The target is a bacterial carbohydrate kinase PfkB domain-containing protein, with this sequence: MKTLEQVKAPVLVVCDTMNLWIETKRADLLNLLKRVDILLLNDEEARMLTGAKNLVNACNKILRLGPKAVVVKKGEHGAILATKNRGFFLTPAYPTSKVVDPTGAGDSFGGGFLGYLASTGNISESNIRRAVVYGVVVASFTVEDFSLRRLMKIGGPAVRDRFARVRQMVRF

The starting design is a 69-residue minibinder: MSREERRARRVWRLFLRMQRSRSRRSGSRDVSAGALIAVLYYDENGNLVLHIRITYPNGTEIEIEMTIR

In silico complex, binder last:
């Protein structure tokens, strides 16, 4: 991990893992996680990494491995953020009847999440929650057309509108 | 559009272009994305920089840096 070792005082370190890394380079991954602030992965990967069947238990095990936050991507069911300080934050996926091609939705979530965090430079837990919702919103556009066609056409107002709608859907 | 929203859009559009290039290069229907490490830090001039490294199963790596502000 040359880049991480070369950075003297990182503001934020985010890792998004993959099944093969968990299966074949587990020891290296575990060492890396000690220096990671936020781990992004899907629910299958969380279970594979931890051996836990219950997702709450999987998240808690990951938090003991180093990261201060875990984001579990759950596809059409949205995402879960787990942190040591505030427990769990859950957001639904943006509901859409126009699911044409879900390919790349997970990577689109990662891009939206990272984009929001990097652009704000704010790593507070409340802002991490906002970044999770932003990731859900970006991913919601990806599933509505093949490849990246939908995302290439949208503007800032469309993203902002869906962000607001997700917030309203969960307002209690 | 706020400055933050414009910066966020720049970042995720770049990430998506990388994703598209990766997908075509792999040629697989279900190839997982590579392992990703993203580091946000201030450089020696005080600029906020995002560095992203992606490592694929075949050992290929892609690195990108972007000055955020």
């Amino acid at each position: 991990m040359k880049t991480l070792e070369q950075v003297k005082a990182p503001v934020l370190v985010v890792c998004d893992t993959m099944n093969l890394w968990i299966e074949t380079k587990r020891a290296d991954l575990l060492n890396l996680l000690k220096r990671v602030d936020i781990l992004l992965l899907n629910d299958e990967e969380a279970r594979m990494l931890t051996g836990a069947k219950n997702l709450v238990n999987a998240c808690n095990k990951i938090l003991r491995l180093g990261p201060k936050a875990v984001v579990v991507k759950k596809g059409e069911h949205g995402a879960i953020l787990a942190t040591k300080n505030r427990g769990f934050f859950l957001t639904p996926a943006y509901p859409t009847s126009k699911v044409v091609d879900p390919t790349g939705a997970g990577d689109s979530f990662g891009g939206g999440f990272l984009g929001y965090l990097a652009s704000t430079g704010n790593i507070s837990e409340s802002n991490i929650r906002r970044a999770v919702v932003y990731g859900v919103v970006v991913a919601s556009f990806t599933v509505e057309d093949f490849s990246l066609r939908r995302l290439m056409k949208i503007g800032g107002p469309a993203v902002r509108d869906r962000f607001a709608r997700v917030r309203q859907m969960v307002r209690f | 559009m706020s400055r933050e929203e414009r910066r966020a859009r720049r970042v995720w559009r770049l990430f998506l272009r990388m994703q598209r290039s990766r997908s075509r290069r792999s040629g697989s229907r279900d190839v997982s994305a590579g392992a990703l490490i993203a580091v946000l830090y201030y450089d020696e001039n005080g600029n906020l920089v995002l560095h992203i490294r992606i490592t694929y199963p075949n050992g290929t790596e892609i690195e990108i840096e972007m000055t955020i502000r």

The site combines a helical surface with an exposed strand edge. The binder's first helix lies across the target's glycine-rich helix around G111 and G115, reaching target Y134, V138 and L151. Its second strand pairs with the target strand running from V11 to D16.

The structures here are predictions, and every verdict on binding is computed from their interfaces, not measured. Each candidate is compared with the parent, the best design so far. Residues belong to the binder unless marked as the target's.

## Positions 37 and 69

What do I37Y, in the second strand, and R69H, at the chain's end, do?

Predicted binding is about the same, so the parent stays. Tyrosine keeps isoleucine's contact with target L32 and trades target C15 for L4 and V13, apparently an even hydrophobic exchange. R69 only grazes the target, so little is lost when histidine makes no lasting contact.

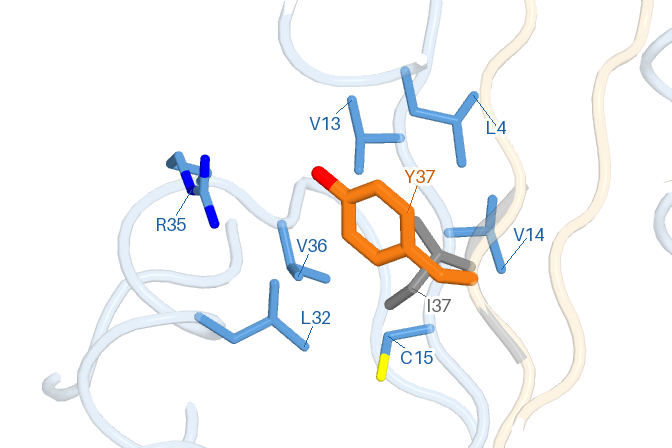
I37Y near target L4, V13, C15 and L32, with the old side chain gray, the new one orange and target residues blue. Only one of the repeated predictions is pictured each time, with dashes for its possible hydrogen bonds; the text goes by what most predictions agree on, which may be fewer bonds.

## Positions 12, 37, 39 and 50

How does a candidate with W12Q, I37Y, V39R and L50K fare?

Its predicted binding is far weaker, and it is dropped. In the parent, W12 reaches from the helix to target G111, Y134, V138, L151 and I154, while strand residue V39 meets target L4, V7 and V13. The candidate cannot be placed reliably, so its contacts are unknown. Polar or charged groups probably suit these greasy surfaces poorly, but no single mutation can be blamed.

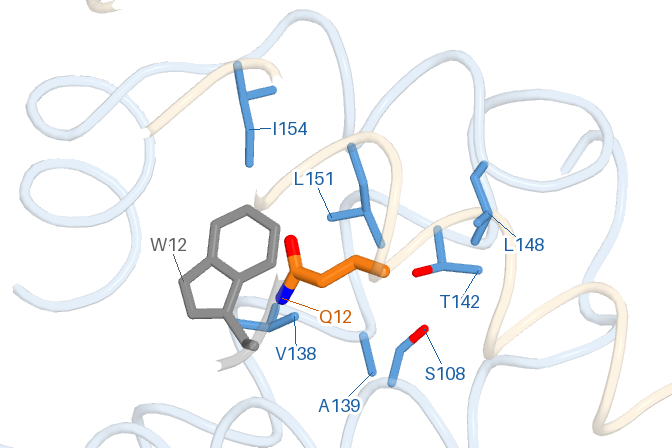
W12Q laid onto the parent's pose, near target V138, L151 and I154.

## Positions 5 and 35

What follows from E5A in the helix and A35S in the second strand?

Predicted binding hardly moves, and neither is kept. Alanine gives up the salt bridge to target R160, suggesting that this charge pair is dispensable. Serine still touches target W21 but loses target M18.

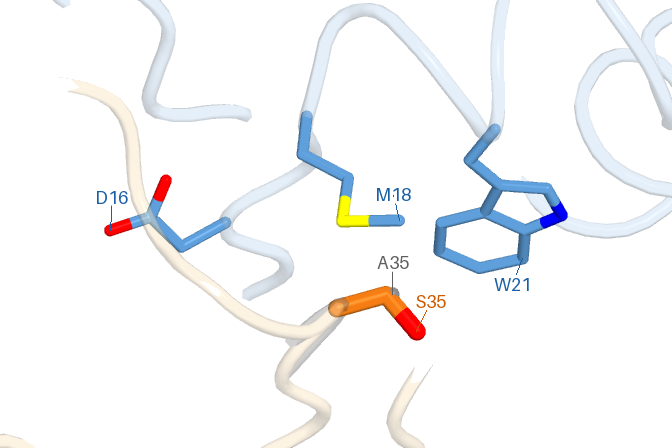
A35S beside target D16, M18 and W21.

## Positions 8, 12, 41 and 57

What happens with A8F, W12A, Y41F and P57I together?

Predicted binding is stronger, and this candidate becomes the parent. Where A8 touches only target Y134, F8 spreads over target G112, G115, Y116 and V159. One helical turn along, A12 retains just target G111 from tryptophan's broad footprint. The bulk thus shifts along the helix, plausibly because the target's glycines let a flat ring lie close.

F41 keeps the contact with target V7, and loop residue I57 meets target L20 and W21 instead of M18 and L20. The credit belongs to the set.

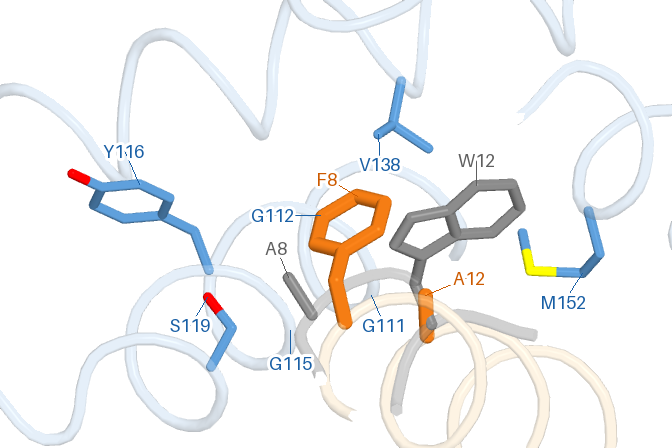
A8F and W12A against target G111, G112, G115 and Y116.

## Positions 5 and 33

Do E5Y and A33G change anything?

Predicted binding stays level, and the parent stands. Tyrosine exchanges the salt bridge to target R160 for contact with target G155 and V159, and its hydrogen bond goes to the backbone of target I154 rather than G156. These changes may cancel. Strand position 33 only brushes the target either way.

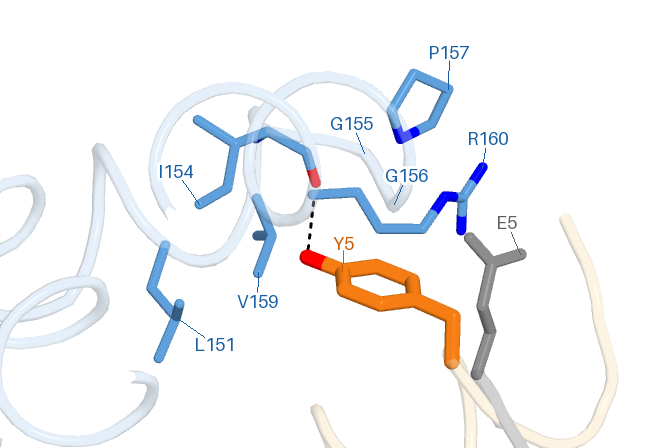
E5Y near target I154, G155, G156, V159 and R160.

## Positions 7, 11, 38 and 51

What is the effect of R7V, V11Y, A38L and H51V?

The result is much weaker predicted binding, so all are discarded. V11 nestles against target L114, G115 and A118, whereas tyrosine hardly engages them, perhaps being too large for the gap between helices. L38 keeps its backbone bond to target V14, V7 still touches target S119, and V51 gains target T3. Crowding at 11 or 38 is plausible, but neither mutation is isolated.

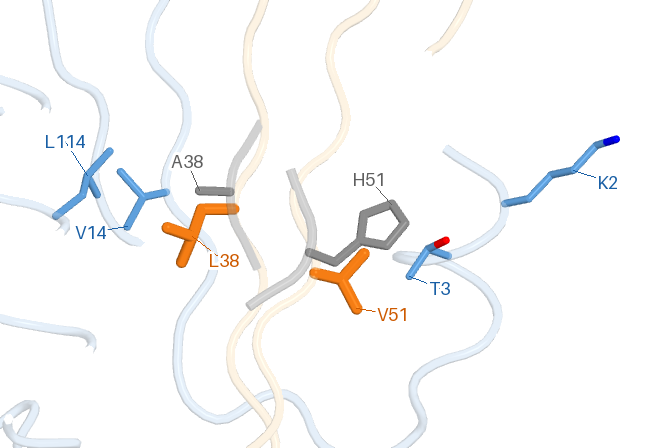
A38L and H51V with target T3, V14 and L114.

## Positions 30 and 63

Where do the strand mutations D30K and E63Q lead?

They lead to far weaker predicted binding and are not kept. D30 only skims target L20, E63 has no lasting contact, and the candidate's placement is uncertain. The contacts do not explain the loss, though the added net positive charge might disturb folding or docking.

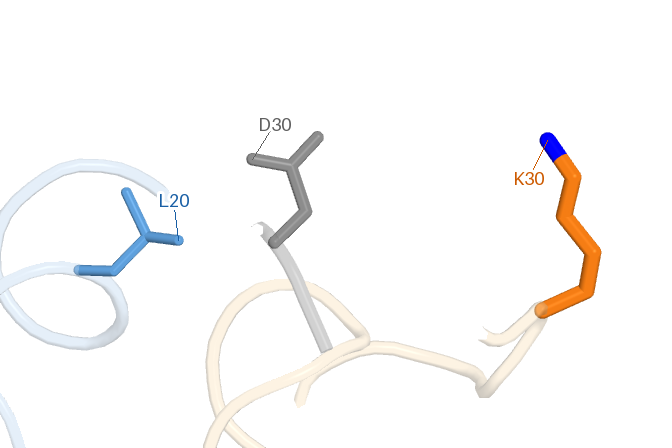
D30K laid onto the parent's pose, near target L20.

## Position 65

What does E65Q do in the fourth strand?

It leaves predicted binding essentially unchanged, and the parent remains. Neither side chain holds a contact with the target, so this charge appears to matter little.

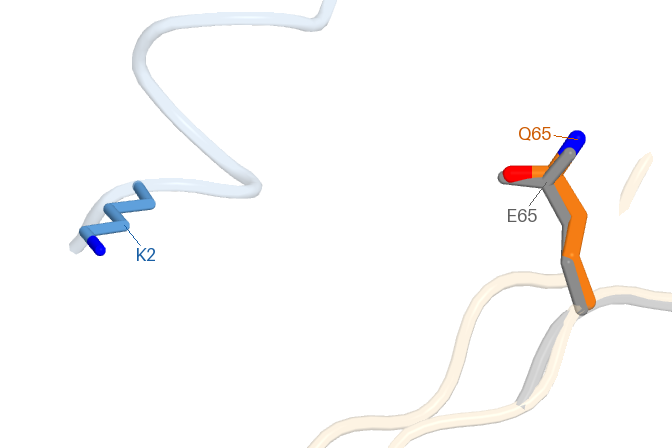
E65Q with target K2.

## Positions 4 and 9

How do the helix mutations E4Q and R9F turn out?

The pair gives stronger predicted binding and is carried forward. R9 touches target M152 and hydrogen-bonds to its backbone. F9 instead covers target I154, G155, G156 and V159, another glycine-rich patch that should suit a ring. Nearby, R13 gains hydrogen bonds to the backbone of target L151 and I154. Position 4 touches target S119 either way, making F9 the likelier contributor, though it is not tested alone.

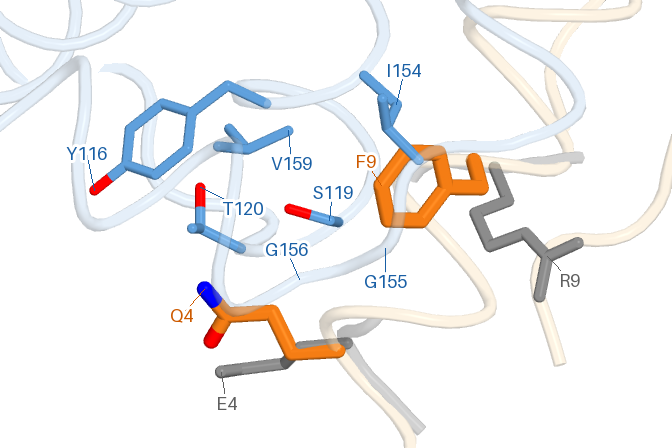
R9F and E4Q near target S119, I154, G155, G156 and V159.

## Positions 5, 29, 38 and 56

What comes of E5S, R29Y, A38M and Y56L?

Binding is predicted to be much weaker, and the parent stays. Serine replaces the salt bridge to target R160 with a hydrogen bond, while strand positions 29 and 56 remain marginal. M38 keeps the strand pairing and presses against target V14 and L114, and F15 loses its own contact with that leucine. Both candidates that enlarge position 38 fare badly, hinting at limited room, although each carries other mutations.

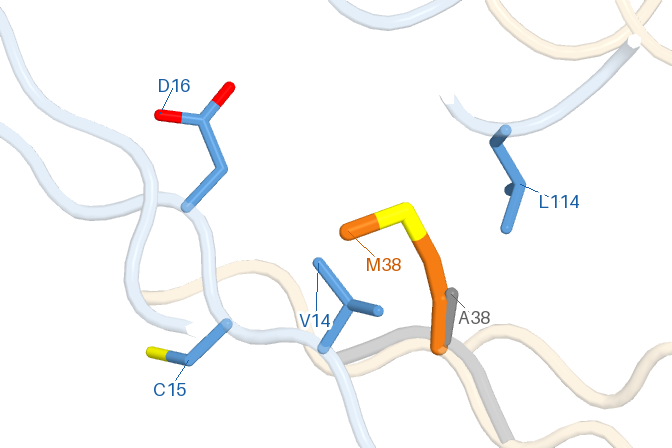
A38M beside target V14 and L114.

## Positions 15 and 56

What about F15L in the helix with Y56F in the third strand?

Predicted binding is comparable, and neither is adopted. Leucine loses target G110 but still covers target G111 and L114, so a smaller hydrophobic group seems adequate. Position 56 stays at the fringe of target W21.

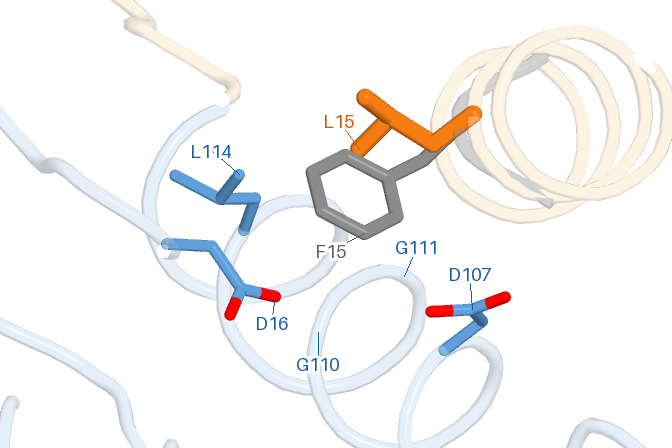
F15L against target G110, G111 and L114.

## Position 68

How does I68T, in the binder's tail, affect the design?

Predicted binding is weaker, so isoleucine stays. Threonine actually makes fuller contact with target A118, but elsewhere L16 loses target L151 and R20 loses its hydrogen bond to target S147. The local contact does not explain the result; a small shift of the binder might.

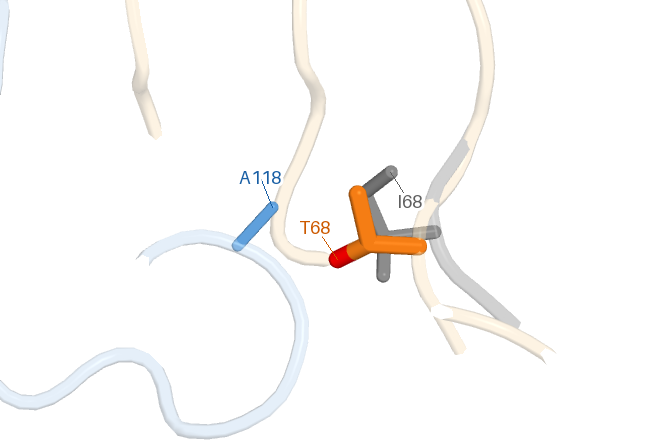
I68T next to target A118.

## Position 22

What does R22K do in the helix?

There is no clear change in predicted binding, and arginine is retained. Lysine touches target M18 but lacks arginine's salt bridge and backbone hydrogen bond to target D16. Those bonds may add little, or new contacts near the start of the target chain may compensate.

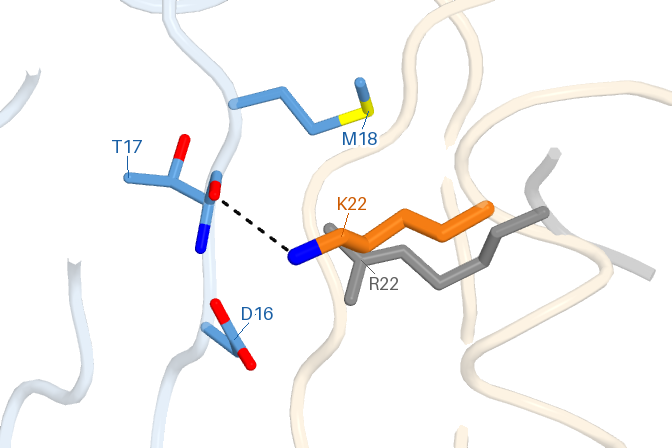
R22K near target D16, T17 and M18.

## Position 13

How does the helix respond to R13N?

Predicted binding holds steady, and the parent is unchanged. Asparagine preserves the hydrogen bond to the backbone of target L151 while losing target M152 and I154. A shorter hydrogen-bond donor appears sufficient.

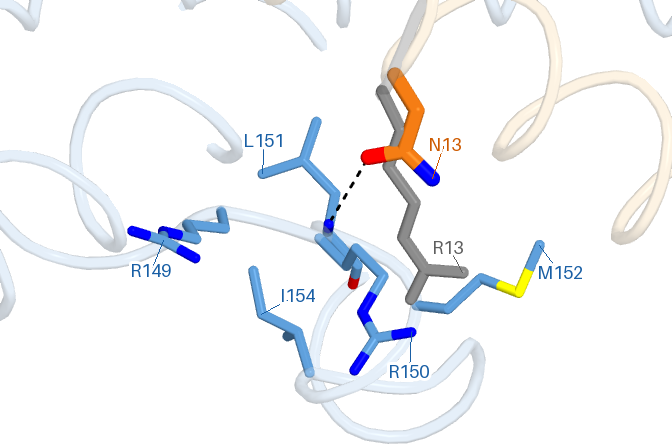
R13N near target L151, M152 and I154.

## Position 35

What does A35N do in the second strand?

It makes predicted binding stronger and is kept. Asparagine maintains alanine's contact with target W21 and adds a hydrogen bond to target T17, while R22 gains a bond to that threonine's backbone. Serine, tried earlier alongside E5A, brings no gain, so reach and geometry probably matter more than polarity alone.

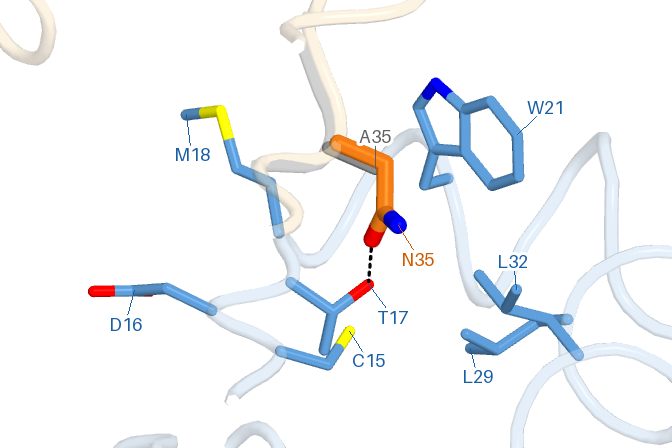
A35N beside target T17 and W21.

## The resulting design

The best design carries E4Q, A8F, R9F, W12A, A35N, Y41F and P57I. Its interface is confidently modelled, and its predicted binding is far stronger than the starting design's.

Its sequence is: MSRQERRFFRVARLFLRMQRSRSRRSGSRDVSAGNLIAVLFYDENGNLVLHIRITYINGTEIEIEMTIR

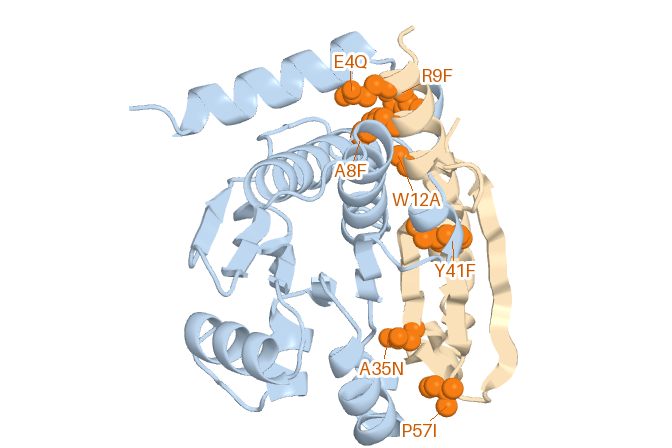
The whole final complex, with the target pale blue, the binder pale orange and side chains that differ from the start as orange spheres.

## What does this target want from a binder?

The predictions favor a helix with a hydrophobic face: aromatic rings at 8 and 9 over the target's glycine-rich patches, compact residues at 11 and 12 beside them, and phenylalanine or leucine at 15. The charged residues at 5, 13 and 22 tolerate the replacements that test them most directly.

They also favor a strand paired with the target's edge through the backbone of 36, 38 and 40, with hydrophobic side chains at 37 and 39 and asparagine at 35 to reach target T17.

They disfavor threonine at 68. Less certainly, because these mutations come in groups, they argue against bulk at 11 or 38, polar or charged groups at 12, 39 and 50, and combining D30K with E63Q.